An antibody Fv against an archaeal MazG-like domain

The target, an archaeal NTP pyrophosphohydrolase MazG-like domain-containing protein: MDLELKELQSKMKEMYFEKDSQRGIYATFTWLVEEVGELAEALLSNNLDSIQEELADVIAWTVSIANLEGIDIEEALKKKYKL

The starting Fv: VH: QVQLVQSGAEVKKPGSSVKVSCKASGGTSRKFIIGWVRQAPGQGLEWVGSVIMHRGRANYARKFQGRVTITADKSSNIAYMELTSLRFEDTAVYYCAREIDDPSVNPSGQDPTALEVWGQGTTVTVSS VL: QSALTQPPSASGSPGQSVTISCTGTYNDVERYIYVSWYQQHAGKVPKLMIFETSNRASGVPDRFSGSKSGNTASLTVSGLQAEDEADYYCSSPSVVTQTSVFGGGTKLTVL

Co-folded model of the target and the binder:
């Protein structure tokens, strides 16, 4: 089954929205920034398994931000990039 | 499956320090949290602190702040808990335990959830 | 600092149901959203029974159930059996402070 962006966003909301809400928007963003640092470390070490994992986590934290703000990422992308 | 093996029992004098190790093996994900819990004889469980293994970031219960240091060696999957200025009331069994790291429950591996896998415990006895 | 309050003891006869409570203070907003429960037999290491308030850990019989109402979480053991005699601890993490706390424990006696 292909993973659709709306479905991904919905699944992340089901799994994590309460924790993300408890944490708050700015702390959630801080964890996204920390995860970007993890991706940088993986890239600098040329560790392909870690790079794959950190890319997924960066996307997941970005989706969490969108859920906290009530933003549909697919619609935002379509609107911004004329897709 | 995942196992946590702790270092052996310690007998220490008041005022000294103890350092307990906890090695994780058997299919551990790259990102996980080790927590430390102690239990004095006849008493309940008391949370001491934790460490996010891949970051080395530790957090401590306020009661132990300033006396405990928890560290991680992520290359060997060993966590350490060091308690200084030992007192008679520090006599306890010290457990390490791993937080749930199943991605469907804890996708980042960095959120405290629940202590799923427990080490065998390390008895620390403080006596003169 | 807030604590989780459990009754020090509980008891029941085989086949009955027993509920153990775990109550937090009201001054810790959001701390008690997720509660876990641990079983500890005498001389043994603790075992996770319930995580995130109501989810059974792997291998835990369905006669163990968890729930929460307001600032009080509950562990219910139905169809009580002799091997259920143990100490039970609740615990609650905070994703804000990255810390956890345990309740004082409840000794469950099977009569």
């Amino acid at each position: 089954m292909d993973l659709e962006l709306k479905e991904l966003q919905s699944k992340m909301k089901e799994m994590y929205f309460e924790k993300d809400s408890q944490r708050g928007i700015y702390a959630t963003f801080t964890w996204l920034v920390e995860e970007v640092g993890e991706l940088a470390e993986a890239l600098l070490s040329n560790n392909l398994d870690s790079i794959q994992e950190e890319l997924a986590d960066v996307i997941a934290w970005t989706v969490s931000i969108a859920n906290l703000e009530g933003i549909d990422i697919e619609e935002a992308l379509k609107k911004k990039y004329k897709l | 499956q995942v196992q946590l093996v702790q270092s052996g029992a310690e007998v220490k004098k008041p005022g000294s320090s103890v350092k307990v190790s906890c090695k994780a093996s058997g299919g551990t994900s790259r990102k996980f949290i080790i927590g430390w819990v102690r239990q004095a004889p006849g008493q309940g469980l008391e949370w001491v602190g934790s460490v996010i293994m891949h970051r080395g970031r530790a957090n401590y219960a306020r009661k132990f702040q300033g006396r405990v240091t928890i560290t991680a060696d992520k290359s060997s999957n060993i966590a350490y808990m060091e308690l200084t200025s030992l007192r008679f009331e520090d006599t306890a069994v010290y457990y390490c335990a791993r937080e749930i790291d199943d991605p469907s429950v804890n996708p980042s591996g960095q959120d405290p959830t629940a202590l799923e896998v427990w080490g065998q415990g390390t008895t620390v006895t403080v006596s003169s | 600092q807030s604590a989780l309050t459990q009754p020090p003891s509980a008891s029941g006869s085989p086949g009955q149901s027993v509920t153990i409570s775990c109550t937090g203070t009201y001054n810790d907003v959001e701390r008690y959203i997720y509660v876990s429960w641990y079983q500890q037999h005498a001389g043994k290491v603790p075992k996770l029974m319930i995580f995130e308030t109501s989810n059974r850990a792997s291998g835990v019989p369905d006669r163990f159930s968890g729930s929460k109402s307001g600032n009080t979480a509950s562990l219910t053991v139905s169809g009580l059996q002799a091997e259920d005699e143990a100490d039970y601890y609740c615990s609650s993490p905070s994703v804000v402070t990255q810390t956890s706390v345990f309740g004082g424990g409840t000794k469950l006696t099977v009569l």

The site is helical and rich in acid, with Glu34, Glu35, Glu38, Glu41, Glu53, Glu54 and Asp57. It also offers the aromatic Tyr16, Trp31 and Trp61, and a polar stretch from Glu18 to Arg23. Target residues carry no prefix, while the binder's heavy and light chains are marked H: and L:, each numbered sequentially. Every structure, and every verdict on whether binding rises, falls or holds, comes from computation rather than experiment. Each step alters the incumbent, the best design so far.

Can a variant with H:Arg30→Glu, L:Glu30→Tyr and L:Ile33→Leu out-bind the starting design? No, it is predicted to fall short. H:Arg30, in CDR-H1, forms salt bridges with Glu53 and Glu54, and both CDR-L1 residues rest against Gln22. The variant cannot be placed reliably, so its contacts are unknown. Putting an acid beside acids is a plausible cause, although the changes are not tested apart.

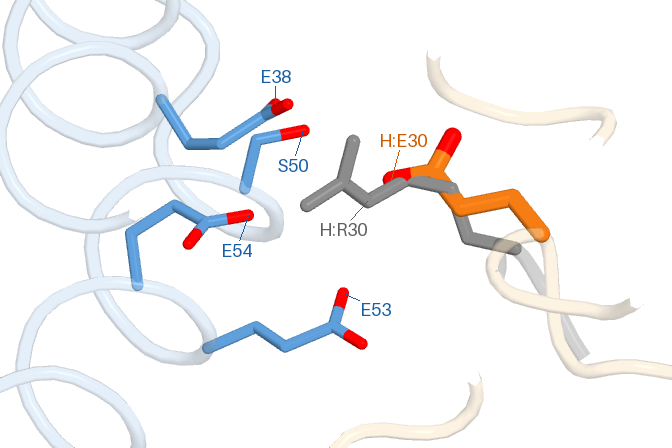
H:Arg30→Glu, laid onto the earlier pose near Glu53 and Glu54, with the old side chain gray, the new one orange and target residues blue. Each close-up shows one of several predicted models, with close polar atoms joined by dashes; only those that persist from model to model count as bonds in the text.

Does L:Ile33→Gln strengthen binding? No, predicted binding stays about the same. Where isoleucine leans on Gln22, the amide hydrogen-bonds to Glu18 and Gln22. Elsewhere, H:Gln110 gains a hydrogen bond to Glu35 and H:Val105 loses its backbone bond to Lys19. New polar contacts may merely repay the cost of displacing water.

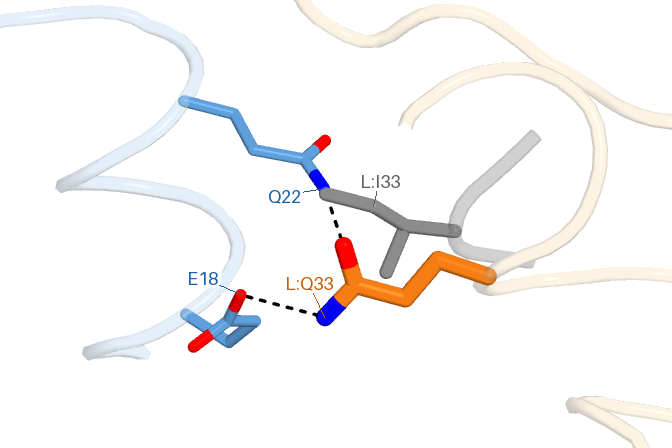
L:Ile33→Gln beside Glu18 and Gln22.

Briefly, what does L:Tyr34→Phe do to binding? It has no clear predicted effect. This CDR-L1 ring lies against Lys19, and without its hydroxyl it stays there and also touches Glu18. The ring seems to be enough, so the hydroxyl is probably contributing little.

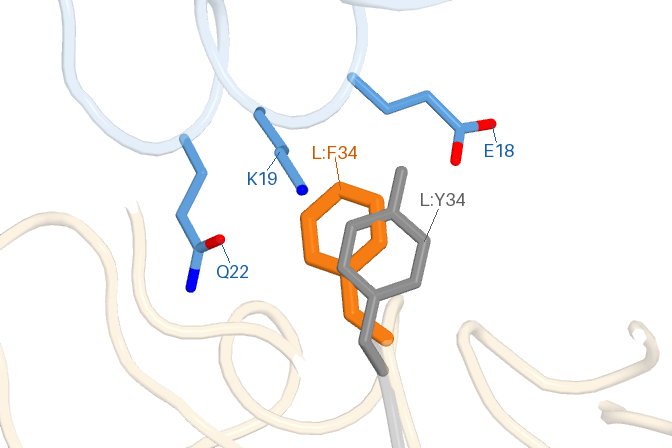
L:Tyr34→Phe with Glu18, Lys19 and Gln22.

Compared with the incumbent, do H:Ser104→Leu, H:Val105→Phe and L:Ile33→Val improve binding? No, computed binding is on a par. In CDR-H3, serine grazes Met15 and Tyr16, and leucine only grazes Met15. H:Phe105 keeps the bond to Lys19, which uses the backbone and needs no particular side chain. L:Val33 shifts from Gln22 to Glu18. The added bulk finds little to hold.

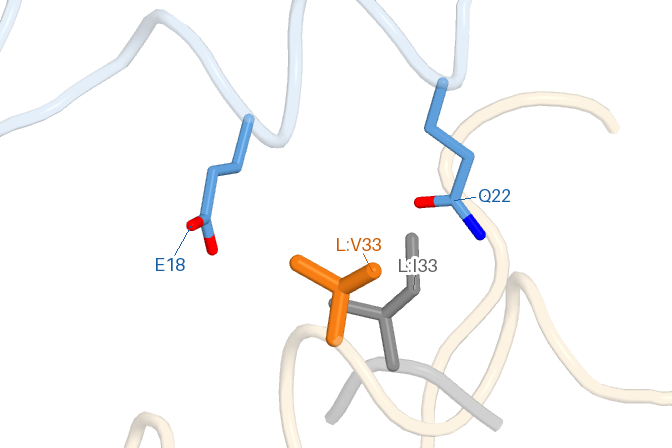
L:Ile33→Val near Glu18 and Gln22.

Do H:Ile100→Pro, H:Gln110→His and L:Arg31→Asn weaken or strengthen binding? Neither; the prediction is steady. H:His110, in CDR-H3, keeps glutamine's contact with Trp31 and adds hydrogen bonds to Glu34 and Glu38. Position H:100 has no lasting target contact either way, and L:31 still just brushes Gln22. The salt bridge from framework H:Lys74 to Glu41 and the backbone bond from H:Pro103 to Tyr16 disappear, perhaps offsetting any gain.

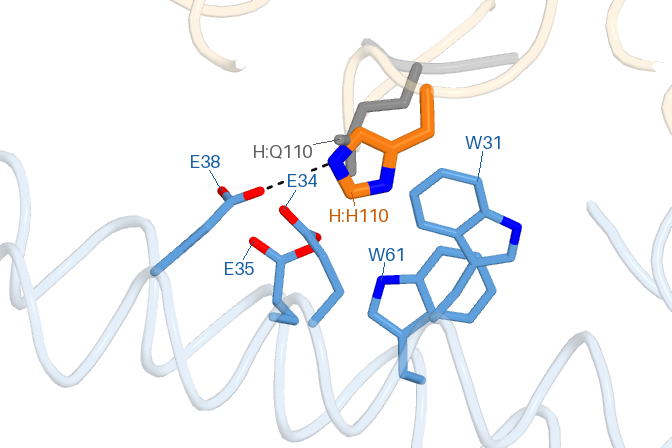
H:Gln110→His among Trp31, Glu34, Glu35 and Glu38.

Can H:Gln110→His on its own out-bind the incumbent? No, the two are predicted to tie. Histidine again sits against Trp31, but the hydrogen bonds to the glutamates do not recur, and H:Lys74 again lets go of Glu41. A mostly neutral imidazole appears to be no more than a stand-in for the amide.

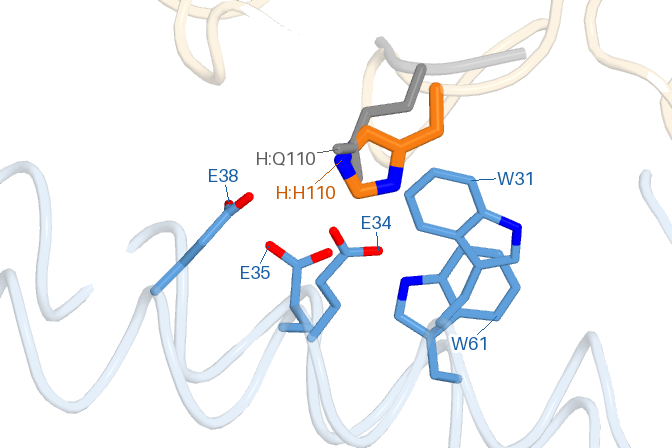
H:Gln110→His alone, with Trp31, Glu34, Glu38 and Trp61.

Do H:Arg30→Gln, H:Lys31→Ser and L:Glu52→Trp strengthen binding? No, predicted binding gets far weaker. Each removes a charge that has a partner: H:Arg30 pairs with Glu53 and Glu54, H:Lys31 with Glu35, Glu54 and Asp57, and L:Glu52, in CDR-L2, with Lys19. No trustworthy arrangement of the complex emerges. These salt bridges probably anchor the Fv, though their separate shares are unknown.

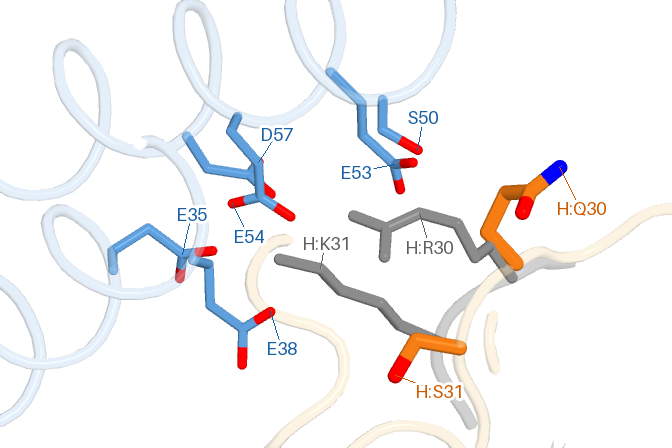
H:Arg30→Gln and H:Lys31→Ser, laid onto the earlier pose near Glu35, Glu53, Glu54 and Asp57.

In short, how do H:Arg30→Lys, H:Arg55→Asn and L:Glu30→Tyr affect binding? They are predicted to impair it. Lysine keeps the charge facing Glu53 and Glu54 but has less reach. Asparagine removes both the charge and the long chain that H:Arg55, in CDR-H2, lays against Glu34 and Glu38. Tyrosine again replaces the glutamate beside Gln22. The variant's position is too uncertain to show which change matters.

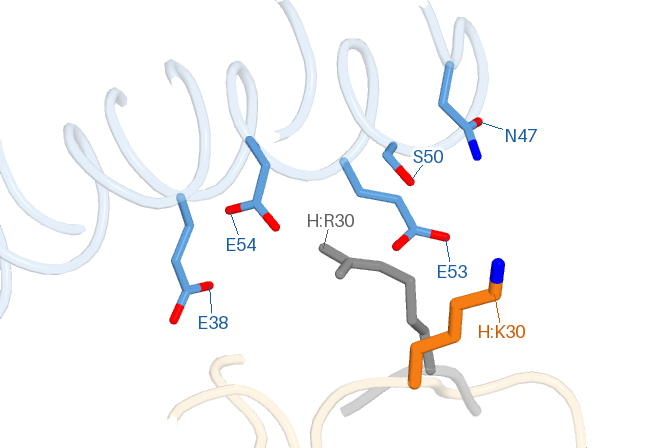
H:Arg30→Lys near Ser50, Glu53 and Glu54.

Relative to the incumbent, does L:Val95→Ala improve binding? No, computed binding declines. This CDR-L3 valine nestles against Gln22 and Arg23, and with alanine the complex no longer settles into a convincing pose. Since the change comes alone, the position itself matters, presumably because the branched side chain fills space that a methyl group cannot.

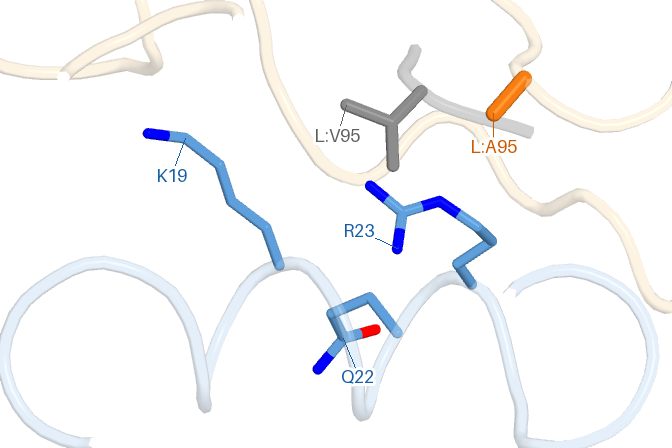
L:Val95→Ala beside Lys19, Gln22 and Arg23.

Does L:Glu30→Thr weaken or strengthen binding? Neither; modelled binding holds steady. Glutamate's close contact with Gln22 gives way to a backbone hydrogen bond with the same residue, and H:Gln110 picks up a bond to Glu35. The negative charge at L:30 seems dispensable.

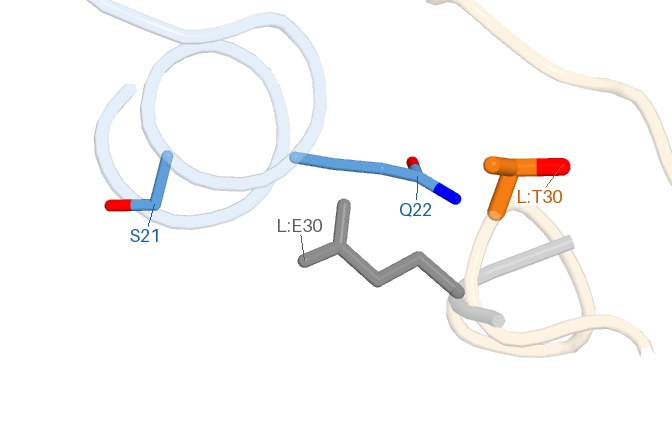
L:Glu30→Thr next to Ser21 and Gln22.

Can H:Pro107→Arg out-bind the incumbent? Yes, it is predicted to do so by a wide margin, and it becomes the incumbent. Proline, in CDR-H3, contacts only Tyr16. Arginine lies against both Tyr16 and Trp61, forms a salt bridge with Asp20 and hydrogen-bonds to Ser64, despite the like charge of nearby Arg23. Its neighbours also engage: H:Ser104 with Met15, H:Ser108 with Asp57 and H:Gln110 with Trp61. A longer side chain apparently fills room that proline leaves empty and helps seat the loop.

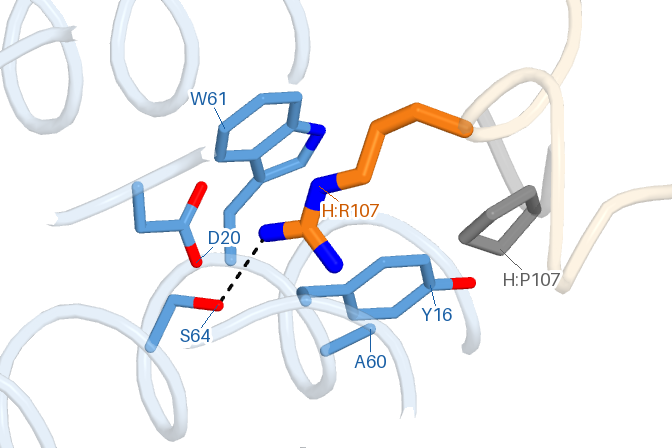
H:Pro107→Arg among Tyr16, Asp20, Trp61 and Ser64.

Do L:Ile33→Ser, L:Val95→His and L:Gln98→Met strengthen binding? No, it is expected to weaken. Serine trades isoleucine's contacts with Glu18 and Gln22 for a hydrogen bond to Gln22. Histidine keeps Lys19 but loses valine's hold on Gln22 and Arg23. L:Met98 settles against Trp31, which glutamine hardly reaches, while H:Gln110 leaves Trp61 and H:Lys74 leaves Glu41. Given the alanine result, L:95 is a reasonable suspect.

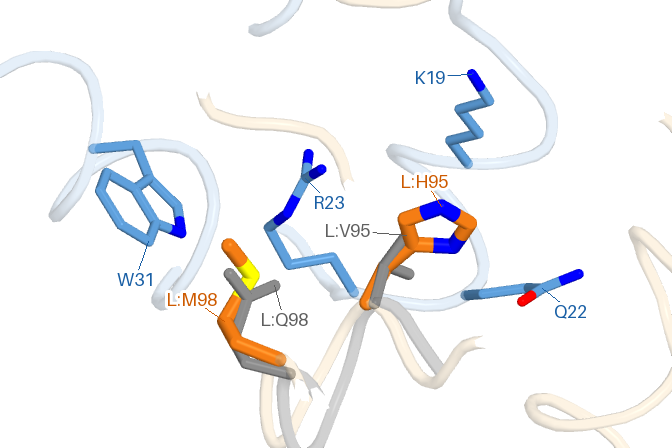
L:Val95→His and L:Gln98→Met with Lys19, Gln22, Arg23 and Trp31.

Briefly, what do H:Arg55→Lys, H:Val105→Asp and H:Ser108→Ala do to binding? They impair it in the prediction. Lysine preserves the salt bridges to Glu34 and Glu38, but alanine gives up the hydrogen bond to Asp57. H:Asp105 turns from Lys19 to bond with Tyr16, as H:Asn106 now also does, while H:Pro103 loses Tyr16 and H:Ser104 loses Met15. This rearrangement of CDR-H3, with extra negative charge near an acidic target, may cost more than the new bonds return.

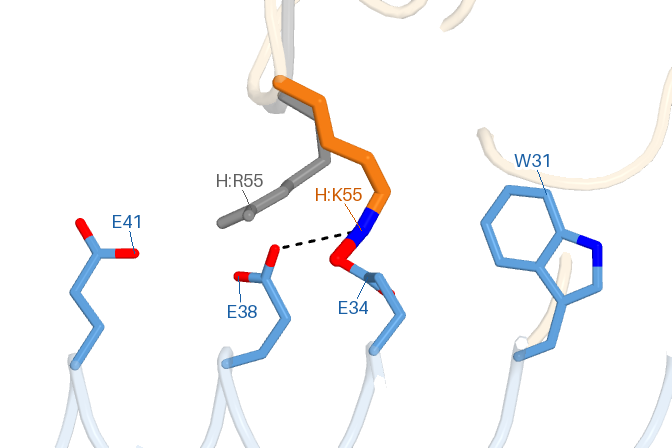
H:Arg55→Lys with Trp31, Glu34, Glu38 and Glu41.

Set against the incumbent, do H:Lys31→Arg, H:Ser108→Tyr and L:Val95→Trp improve binding? No, predicted binding declines. H:Arg31 retains lysine's salt bridges and adds Glu38. However, H:Tyr108 only leans on Asp57 where serine bonds to it, and L:Trp95 makes no lasting contact in place of valine's fit against Lys19, Gln22 and Arg23. L:Gln98 gains Trp31 as H:Gln110 loses Trp61. The large rings may suit their spaces poorly, masking any benefit from arginine.

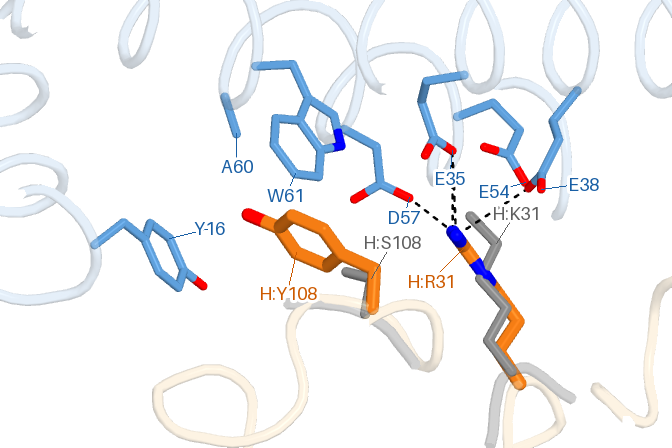
H:Lys31→Arg and H:Ser108→Tyr with Glu35, Glu38, Glu54, Asp57 and Trp61.

Do H:Ser108→Ala, H:Gln110→Lys and L:Asn55→Arg weaken or strengthen binding? They are predicted to strengthen it, and all are carried forward. H:Lys110 keeps glutamine's contacts with Trp31 and Trp61 and replaces a hydrogen bond to Glu35 with salt bridges to Glu34, Glu35 and Glu38. H:Ala108 rests against Asp57 without bonding, and L:55, in CDR-L2, stays clear of the target. H:Asp111 gains contact with Lys19, while H:Arg55 fits less closely against Glu34 and H:Lys74 loses Glu41. Lysine is the likeliest contributor, offering a full charge that glutamine lacks and histidine seldom carries, but it is not tested alone.

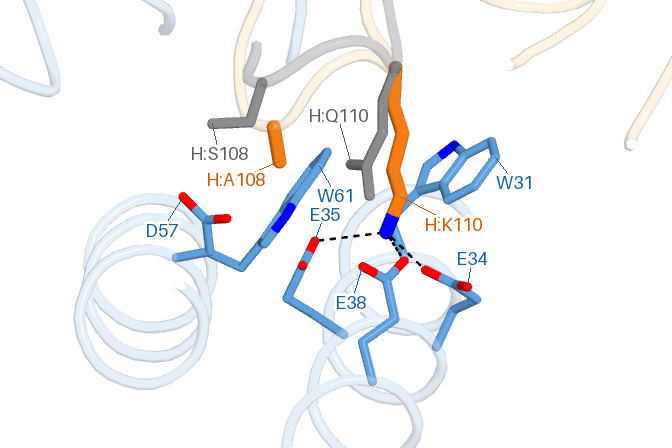
H:Gln110→Lys and H:Ser108→Ala among Trp31, Glu34, Glu35, Glu38, Asp57 and Trp61.

Can L:Ile33→Tyr out-bind the incumbent? No, the prediction is a tie. Tyrosine covers Glu18 and Gln22 just as isoleucine does. Together with the glutamine result, this suggests a tolerant position where added size or polarity buys little.

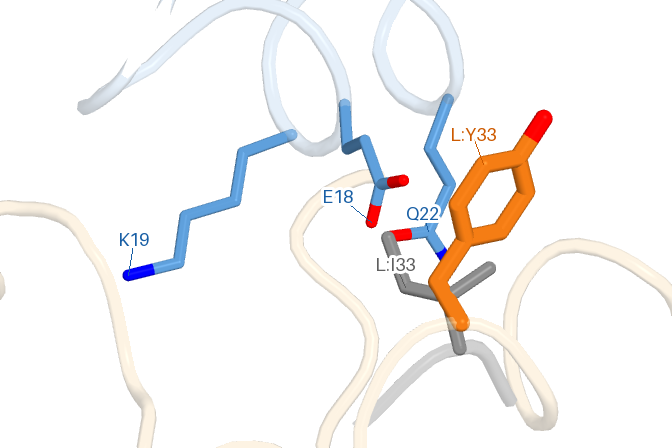
L:Ile33→Tyr beside Glu18, Lys19 and Gln22.

Do H:Arg55→Leu, H:Arg57→Lys and H:Arg107→Leu strengthen binding? Yes, predicted binding strengthens, and all are kept. H:Leu55 surrenders salt bridges to Glu34, Glu38 and Glu41 but lies against Trp31, Glu34 and Glu38. Nearby in CDR-H2, H:Lys57 makes firm contact with Trp31, which arginine only skims. H:Leu107 keeps Tyr16 and Trp61, dropping the bonds to Asp20 and Ser64 along with the repulsion from Arg23, and H:Ala108 now touches Trp61. No single change can be credited. Covering the aromatic rings may matter more here than charge, especially with H:Lys110 already pairing with Glu34 and Glu38.

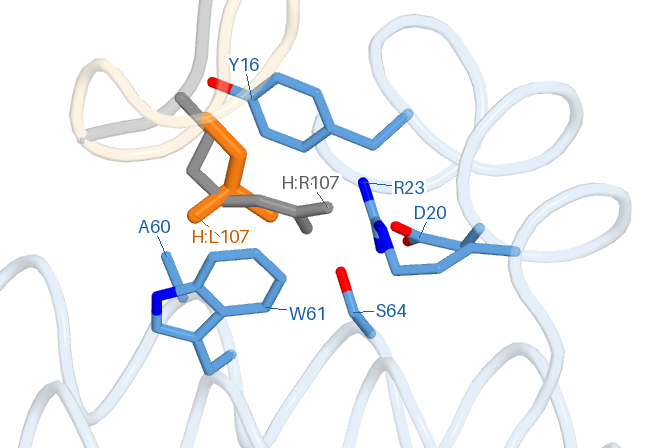
H:Arg107→Leu with Tyr16, Asp20, Arg23, Trp61 and Ser64.

This design is the best overall, with a confidently modelled interface and predicted binding far better than the start. It differs from the starting Fv by H:Arg55→Leu, H:Arg57→Lys, H:Pro107→Leu, H:Ser108→Ala, H:Gln110→Lys and L:Asn55→Arg.

Its sequence: VH: QVQLVQSGAEVKKPGSSVKVSCKASGGTSRKFIIGWVRQAPGQGLEWVGSVIMHLGKANYARKFQGRVTITADKSSNIAYMELTSLRFEDTAVYYCAREIDDPSVNLAGKDPTALEVWGQGTTVTVSS VL: QSALTQPPSASGSPGQSVTISCTGTYNDVERYIYVSWYQQHAGKVPKLMIFETSRRASGVPDRFSGSKSGNTASLTVSGLQAEDEADYYCSSPSVVTQTSVFGGGTKLTVL

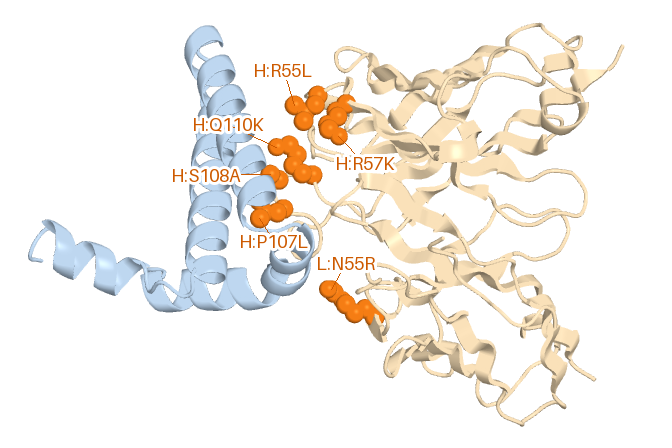
The whole final complex, with the target pale blue, the binder pale orange and side chains that differ from the start as orange spheres.

What, then, does this target want? The predictions favor positive charge directed into its acidic patch: H:Arg30 at Glu53 and Glu54, H:Lys31 at Glu35, Glu38, Glu54 and Asp57, and H:Lys110 at Glu34, Glu35 and Glu38. The target's Lys19 and Arg23 are met in turn by L:Glu52 and H:Asp111.

They also favor covering the aromatic residues. The clearest single gain comes at H:107, where a side chain with more reach than proline spans Tyr16 and Trp61; arginine and leucine both do so. H:Leu55 and H:Lys57 cover Trp31, and a small residue at H:108 fits beside Asp57 and Trp61. On the light chain, compact, branched L:Val95 is preferred against Lys19, Gln22 and Arg23, whereas L:30, L:33 and L:34 accept some substitutions without gain.

The predictions argue against shrinking L:95 and, less firmly because these changes come in groups, against rings at L:95 or H:108, an acid at H:105, and removing or reversing the CDR-H1 charges. Extra hydrogen bonds alone are no sign of stronger predicted binding.